# A nanobody against a GIY-YIG domain-containing protein

The target, a GIY-YIG domain-containing protein: METYSVYIITNKPKGVLYIGVTKDLKRRIRQHKNKVHPTTFSARYNLNILVYFENHEEKESALLREKRIKKWNRDWKVELIEKTNPNWEDLISEIK

The starting nanobody, numbered sequentially like the target: EVQLVESGGGLVQAGGSLRLSCVASGITISMDPMAWYRQPPGNERDWVATILFSLTKYADSVKGRFTVSRDNAKNTLYLQMNSLEPEDTATYYCWDPDEEIWGQGTLVTVSS

Co-folded model of the target and the binder:
């Protein structure tokens, strides 16, 4: 069984948001924190705090969800985060 | 085969109330933004309300009189309309921004 994560990272509470998808969330977040790709948008804006994630069993489902969330109004992205993470805490320790 | 079906419209006197329903099939709407629009006779479709989880927003013309809600167990979106006025007369549609699909609409007629 493969797991795909749709996730949101930020630089601070209610800060700049980046939505991504990955097969290995813990590794991807460590890459963001270490700025492995220093010219990316997320590296340039210091986006490395994991504030939301959801798991999908199928790649296509995760990709579609990511595409849709990217199009959402900011209010909707903020509501998604705050529903489960009202204090914008870094969720890296909650990744299994 | 995603489908949205509105119901609950009808003829009501001014000051009255109606509750509209929008039943979704082919998708689960619990994690999605959903909206109500209305189209008065001879006019364009106007935004009425939007809901995502506990975040609700309303057009100024309906604020305080209309309440959008959902029942996730029934995969259903609601619009409670109170203190209805003749200018609320319209066909009401639910809208799913993610699927980009409209329902067929339900007609509300408010008489004085």
């Amino acid at each position: 069984m493969e797991t795909y994560s749709v996730y949101i990272i930020t630089n601070k509470p209610k800060g700049v948001l980046y939505i991504g998808v990955t097969k290995d969330l813990k590794r991807r977040i460590r890459q963001h924190k270490n700025k492995v790709h220093p010219t990316t948008f997320s590296a340039r804006y210091n986006l490395n705090i994991l504030v939301y994630f959801e798991n999908h069993e199928e790649k296509e489902s995760a990709l579609l969800r990511e595409k849709r969330i990217k199009k959402w109004n900011r209010d909707w992205k903020v509501e998604l985060i705050e529903k489960t993470n009202p204090n914008w805490e870094d969720l890296i320790s909650e990744i299994k | 085969e995603v489908q949205l079906v509105e119901s609950g419209g009808g003829l009501v006197q001014a000051g009255g109330s109606l509750r509209l329903s929008c039943v979704a099939s082919g998708i689960t709407i619990s994690m999605d933004p959903m909206a109500w629009y209305r189209q008065p006779p001879g006019n364009e479709r106007d935004w009425v309300a939007t809901i995502l989880f506990s975040l609700t927003k309303y057009a100024d013309s309906v604020k305080g009189r209309f309440t959008v809600s959902r029942d996730n167990a029934k995969n259903t979106l609601y619009l409670q309309m109170n203190s209805l006025e003749p200018e609320d007369t319209a066909t009401y549609y639910c809208w799913d921004p993610d699927e980009e699909i409209w329902g067929q609409g339900t007609l509300v007629t408010v008489s004085s």

All structures and binding effects here were predicted from computer models, not measured.

## CDR3 and the neighbouring loops

The first trial made P97V in the binder's CDR3, where proline rested against the target's Trp76. Bottom line on P97V: improved predicted binding. Valine touched the same tryptophan, so the contacts alone did not explain the gain, though its branched side chain may have fitted the ring better. This variant became the parent sequence.

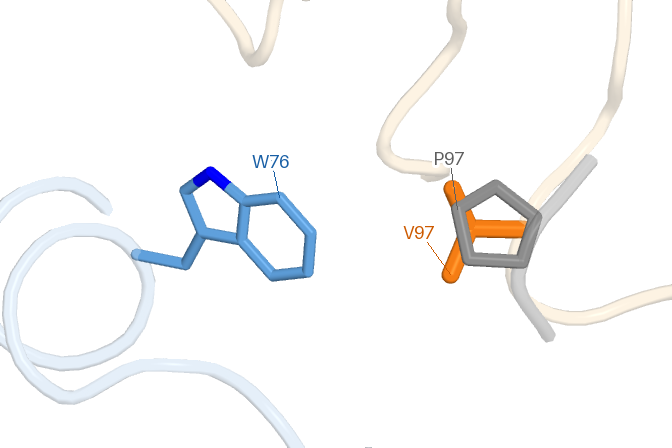
P97V beside Trp76, with the old side chain in gray, the new one in orange and the target's residues in blue. These views use one predicted model apiece and draw its polar contacts as dashes; a bond that most other predictions lack is treated as absent in the text.

F53L changed a CDR2 phenylalanine that lay against the target's Glu79, Leu80 and Lys83. The computed outcome for engagement of the target was essentially no change. Leucine kept all three partners, while the binder's Ser54 traded a side-chain hydrogen bond to Glu79 for one to Lys83. An aromatic ring seemed unnecessary here, but the parent stayed as it was.

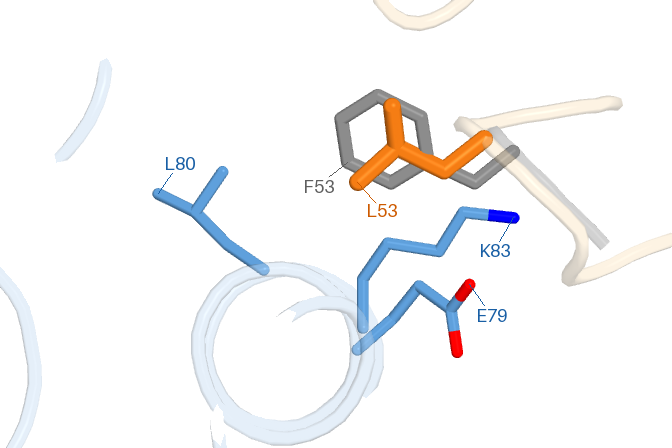
F53L with the target's Glu79, Leu80 and Lys83.

V97A and D98Y were tried together in CDR3. Val97 touched the target's Trp76, while Asp98 lay against the target's Arg68 and hydrogen-bonded to both Arg68 and Trp72. With this pair, engagement was predicted to be severely impaired. No reliable binding arrangement emerged. Less hydrophobic surface at 97, a bulky neutral ring at 98, or both could have been responsible.

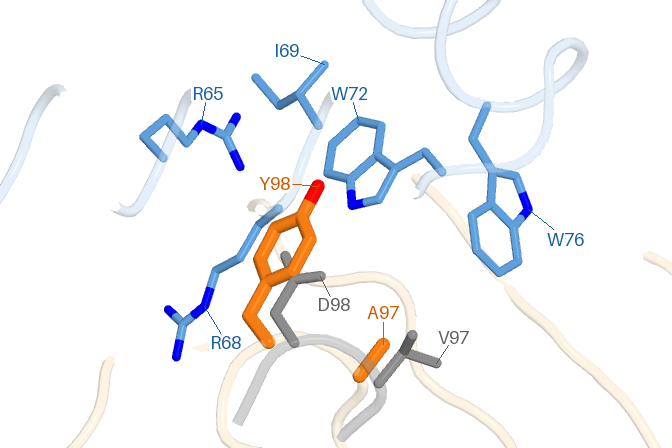
V97A and D98Y laid onto the parent's pose, near the target's Arg68, Trp72 and Trp76.

P33N altered a CDR1 proline that contacted the target's Trp72 and Trp76, and D98N accompanied it at the aspartate bonded to Arg68 and Trp72. The variant's predicted affinity decreased sharply, and its position on the target was uncertain. One mutation put a polar amide against aromatic rings and the other removed a negative charge beside arginine. Their effects could not be separated.

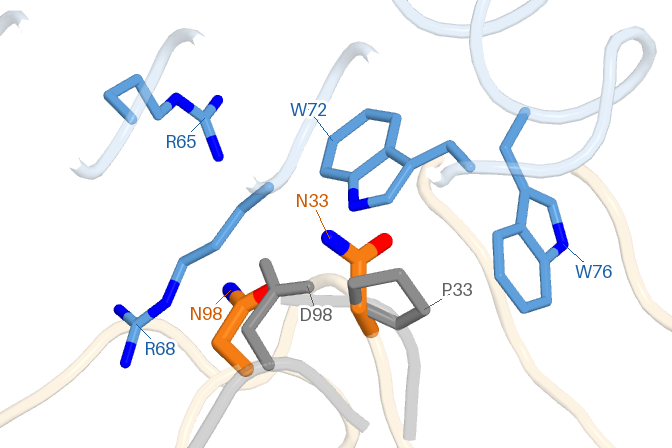
P33N and D98N laid onto the parent's pose, with the target's Arg65, Arg68, Trp72 and Trp76.

## CDR2 along the Glu79 helix

F53H and L55Y replaced the binder's Phe53, which touched the target's Glu79, Leu80 and Lys83, and its Leu55, which touched Asp75 and Glu79. Bottom line on the pair: poorer predicted binding. His53 no longer reached Leu80. Tyr55 added contact with Trp76 and the binder's Leu52 met Glu79, but the binder's Lys57 lost its salt bridge to Asp75. The losses apparently outweighed the additions, and the parent was retained.

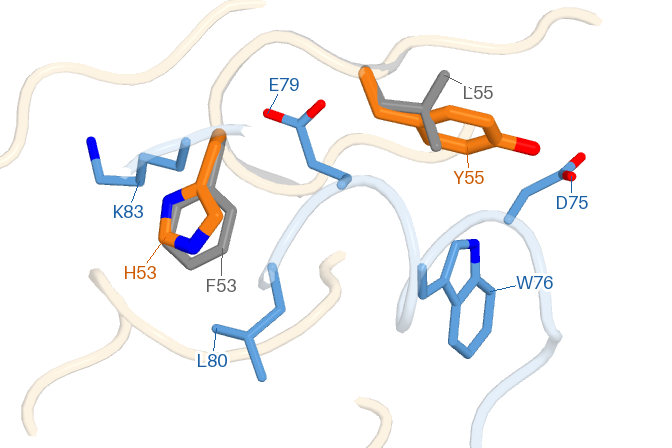
F53H and L55Y among the target's Asp75, Trp76, Glu79, Leu80 and Lys83.

F53L returned, at the position facing the target's Glu79, Leu80 and Lys83, this time with S54R. The binder's Ser54 had hydrogen-bonded to Glu79 through both backbone and side chain. The modelled outcome for engagement was an improvement. Leu53 kept its three partners, and Arg54 preserved the backbone bond, formed a salt bridge with Glu79 and lay along Glu79 and Lys83. Since F53L alone had been neutral, the gain probably came from arginine's charge and reach. Both mutations entered the parent sequence.

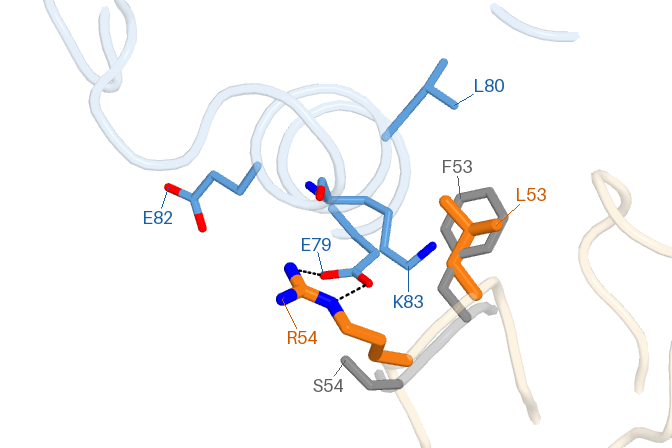
F53L and S54R with the target's Glu79, Leu80, Glu82 and Lys83.

R54P replaced that arginine, paired with the target's Glu79, while D98E lengthened the CDR3 aspartate beside the target's Arg68 and Trp72. A binder taking on both was expected to engage far more weakly. The complex could not be modelled with confidence. Proline has neither a positive charge nor a backbone NH, and glutamate may have been too long, but neither explanation was tested alone.

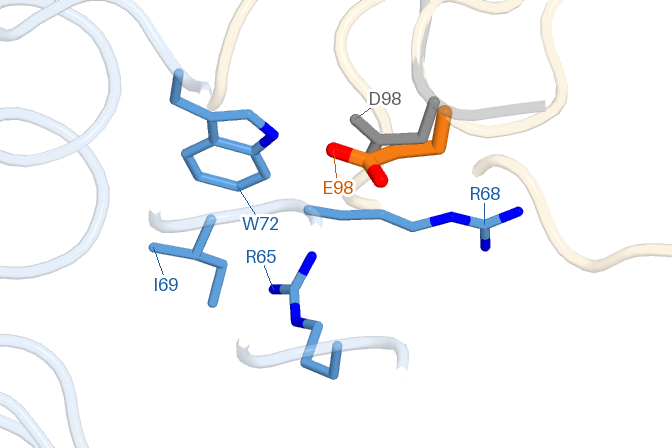
D98E laid onto the parent's pose, near the target's Arg65, Arg68, Ile69 and Trp72.

L52P changed the CDR2 leucine that sat against the target's Trp72 and Trp76. The variant's computed affinity fell steeply, and no dependable pose was found. Proline probably gave up leucine's reach toward the two rings, and its constrained backbone may also have distorted the loop.

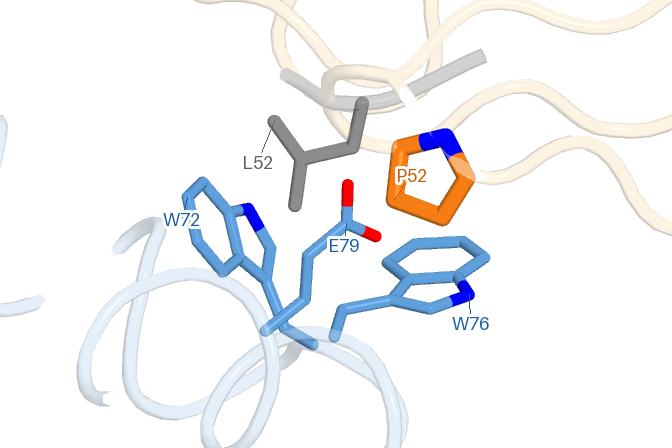
L52P with the target's Trp72, Trp76 and Glu79.

L52M and L53R altered two adjacent binder leucines, the first touching the target's Trp72 and Trp76 and the second its Glu79, Leu80 and Lys83. Bottom line on these mutations: much poorer predicted binding. No convincing complex resulted. Methionine is hydrophobic but differently shaped, and arginine would have brought positive charge near Leu80 and Lys83, so either might have contributed.

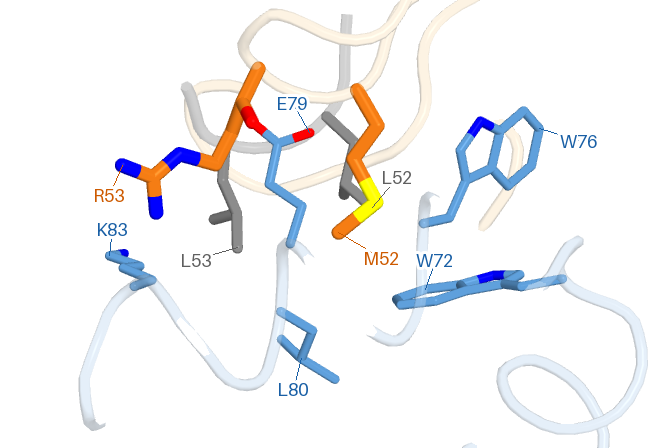
L52M and L53R with the target's Trp72, Trp76, Glu79, Leu80 and Lys83.

L52W enlarged the binder residue facing the target's Trp72 and Trp76, while R54S reverted the arginine that bridged to Glu79. The predicted outcome for engagement was a large loss. Yet Trp52 touched both tryptophans, Glu79 and Leu80, and hydrogen-bonded to the backbone of Trp76. Ser54 kept hydrogen bonds to Glu79 without the salt bridge. The reversion presumably gave back the earlier gain, and the size of the drop suggested that the bulky Trp52 also carried a cost despite its extra contacts.

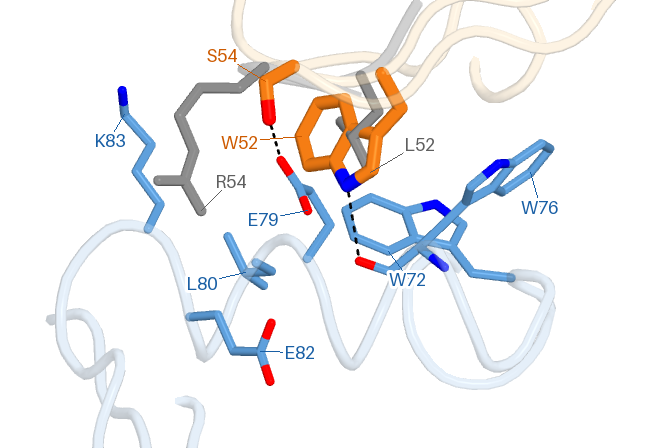
L52W and R54S with the target's Trp72, Trp76, Glu79, Leu80 and Lys83.

L55F put a ring in place of the CDR2 leucine that touched the target's Asp75 and Glu79. With this mutation, the binder's engagement was predicted to be impaired. Phe55 added contact with Trp76, but the salt bridge from the binder's Lys57 to Asp75 disappeared, as it had in the Tyr55 variant. An aromatic side chain here seemed to interfere with that neighbouring pair.

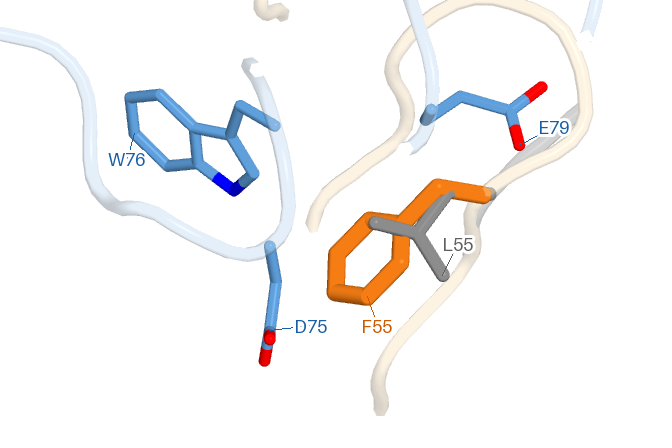
L55F with the target's Asp75, Trp76 and Glu79.

L53E introduced an acid where the binder's leucine met the target's Glu79, Leu80 and Lys83. The variant's modelled affinity decreased greatly. Glu53 formed a salt bridge with Lys83 but lost Leu80, and the binder's Arg54 no longer lay along Glu79 and Lys83. The new ion pair probably could not repay the lost hydrophobic contact and the placement of one carboxylate near another. Both variants that retained contact with Leu80, phenylalanine and leucine, had fared better.

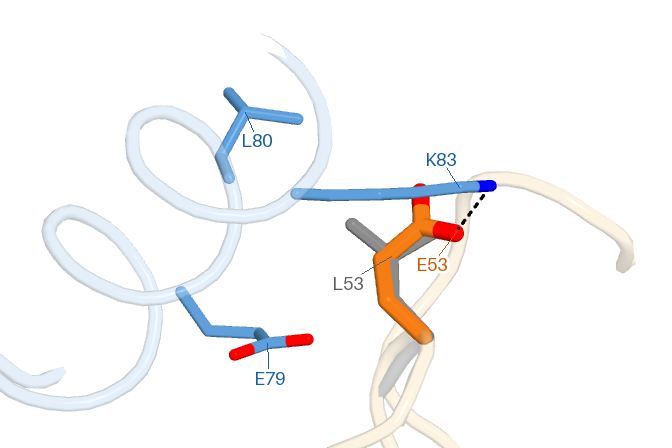
L53E with the target's Glu79, Leu80 and Lys83.

## Around Trp76 and Asp75

T50F changed a small, polar CDR2 residue that touched the target's Trp76. Bottom line on T50F: stronger predicted binding. Phe50 had the same single partner, but its broad aromatic face likely covered the tryptophan more fully than threonine had. The mutation was carried into the parent sequence.

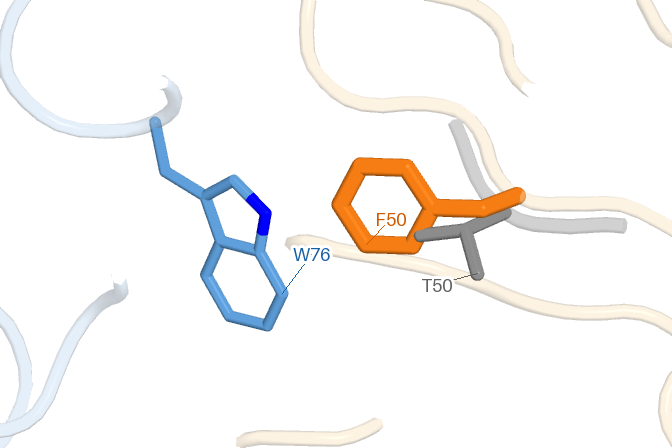
T50F beside the target's Trp76.

P33T and V97G replaced the binder's Pro33, which rested on the target's Trp72 and Trp76, and its Val97, which rested on Trp76. The computed outcome for engagement was a severe loss, with no trustworthy placement of the binder. Together the mutations removed nonpolar surface around the tryptophans and probably loosened two loops, although their separate shares remained unknown.

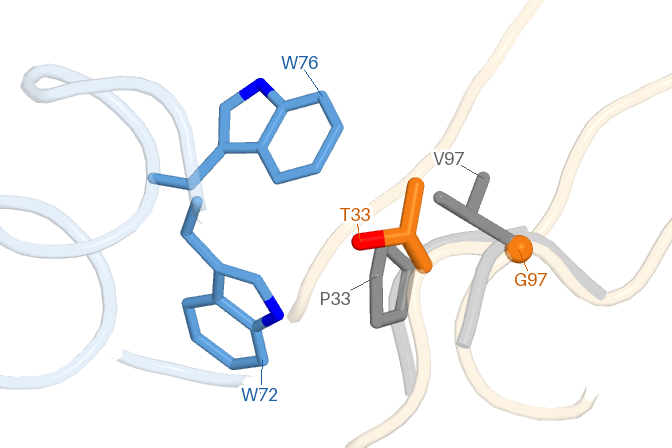
P33T and V97G laid onto the parent's pose, beside the target's Trp72 and Trp76.

K57I exchanged the CDR2 lysine that formed a salt bridge with the target's Asp75. A binder carrying it was expected to engage more weakly. Ile57 made no persistent contact with the target, and the binder's Leu55 also lost touch with Asp75. The charge pair appeared to help secure this part of the loop, which a shorter, neutral side chain could not do.

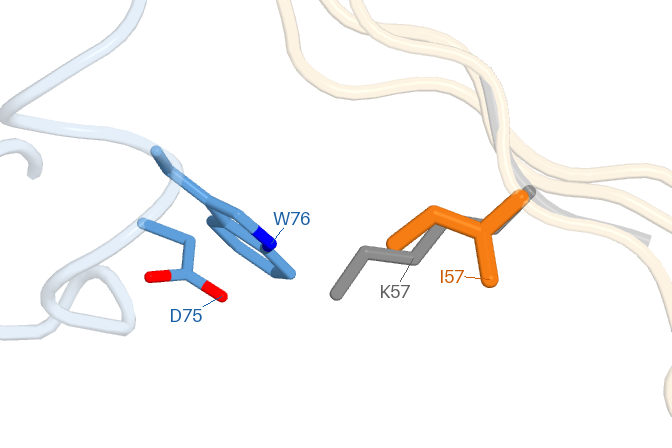
K57I near the target's Asp75 and Trp76.

L55F was tried again in the parent containing Phe50, where the binder's Leu55 now touched the target's Trp76 as well as Asp75 and Glu79. The variant's predicted affinity dropped sharply. Phe55 kept Trp76 and Glu79 but lost Asp75, and the binder's Lys57 again lost its salt bridge. With leucine already reaching Trp76, the ring brought no new partner, which may explain why the penalty was larger this time.

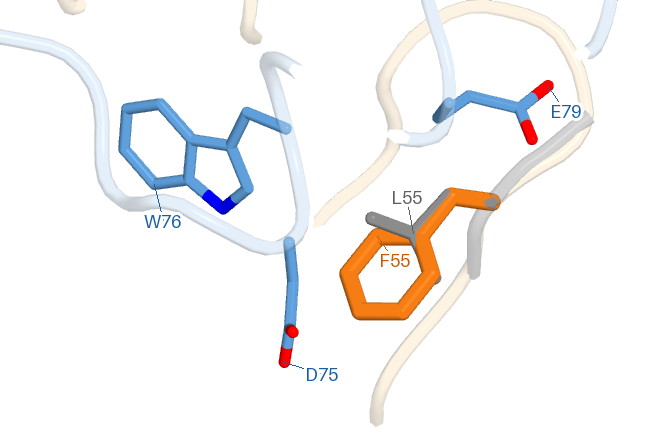
L55F in the Phe50 background, with the target's Asp75, Trp76 and Glu79.

## Contacts from Arg68 to Lys83

L53R and D98I were combined at the binder leucine facing the target's Glu79, Leu80 and Lys83 and the aspartate bonded to its Arg68 and Trp72. Bottom line on the combination: far poorer predicted binding. No well-defined complex emerged. A hydrophobic contact had become charged and a charged one hydrophobic, and either mismatch could have mattered.

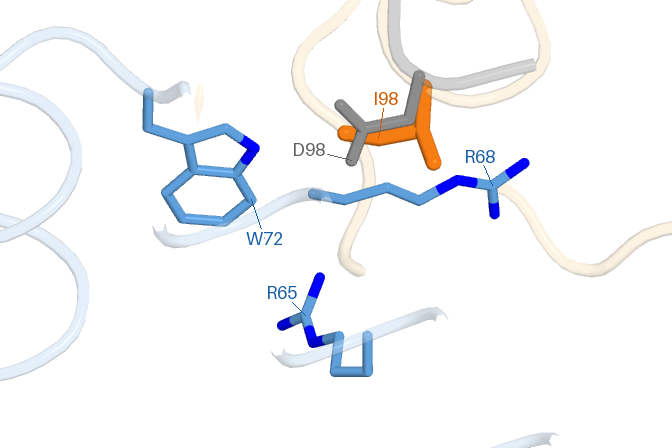
D98I laid onto the parent's pose, near the target's Arg65, Arg68 and Trp72.

L52R placed a charge where the binder's leucine lay against the target's Trp72 and Trp76. The modelled outcome for engagement was a large loss, and the binding geometry was left unresolved. Arginine can stack on tryptophan, but here it was probably too long and polar. Since every variant replacing Leu52 had fared much worse, the site seemed to favor leucine's particular shape.

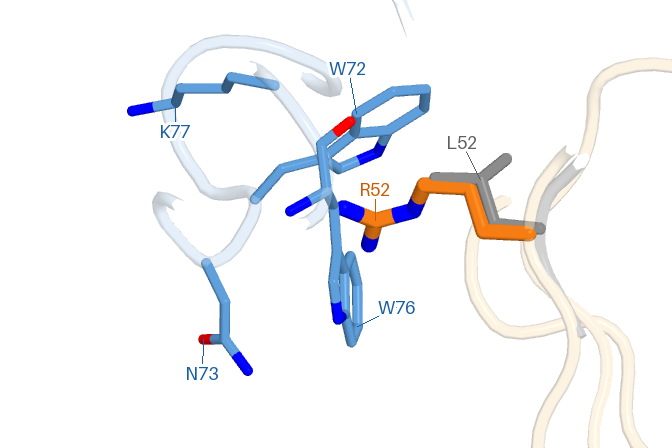
L52R laid onto the parent's pose, among the target's Trp72, Asn73, Trp76 and Lys77.

K57R substituted another basic residue for the binder lysine paired with the target's Asp75. With this mutation, engagement was predicted to be preserved. Arg57 maintained the salt bridge, suggesting, alongside K57I, that a long, positive side chain mattered more than its exact form. The parent kept its lysine.

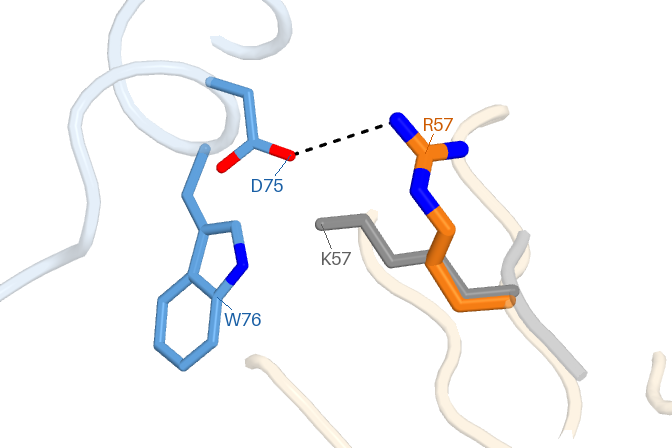
K57R near the target's Asp75 and Trp76.

## What the target wanted from a binder

The best design carried T50F, F53L, S54R and P97V. It had a confidently modelled interface and was predicted to bind far better than the starting nanobody.

Its sequence: EVQLVESGGGLVQAGGSLRLSCVASGITISMDPMAWYRQPPGNERDWVAFILLRLTKYADSVKGRFTVSRDNAKNTLYLQMNSLEPEDTATYYCWDVDEEIWGQGTLVTVSS

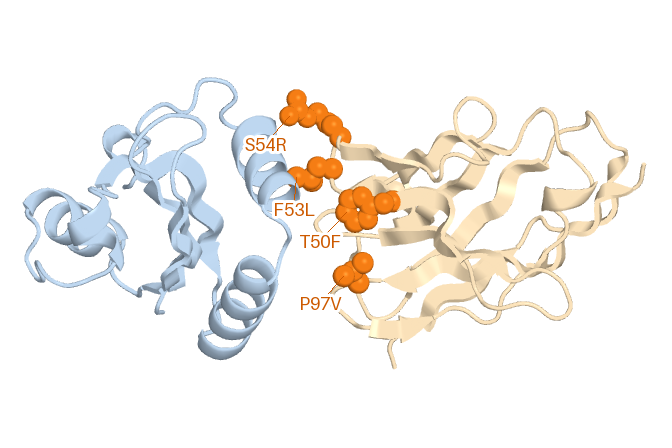
The whole final complex, with the target in pale blue, the binder in pale orange and the side chains that differ from the start as orange spheres.

The predictions favored a close-fitting nonpolar surface around the target's Trp72 and Trp76. The binder's Pro33 and Leu52 met both rings, while Phe50, Leu55 and Val97 added contact with Trp76. Binder position 53 suited leucine or phenylalanine, either of which reached the target's Leu80.

Around this core, they favored complementary charges: arginine at binder position 54 for the target's Glu79, and lysine or arginine at 57 for its Asp75. The binder's Asp98 and Glu99 faced the target's Arg68, and the backbone of its Met31 bonded to Arg65. Evidence for these last three and for Pro33 was weaker, since Pro33 and Asp98 were changed only in double mutants, and Met31 and Glu99 were never varied.

The predictions disfavored replacing the binder's Leu52, putting a charge at 53, placing an aromatic ring at 55 and removing the positive charge at 57. Extra bulk helped at position 50, but variants that gained new contacts at the expense of an existing salt bridge or the contact with the target's Leu80 were consistently predicted to bind more weakly.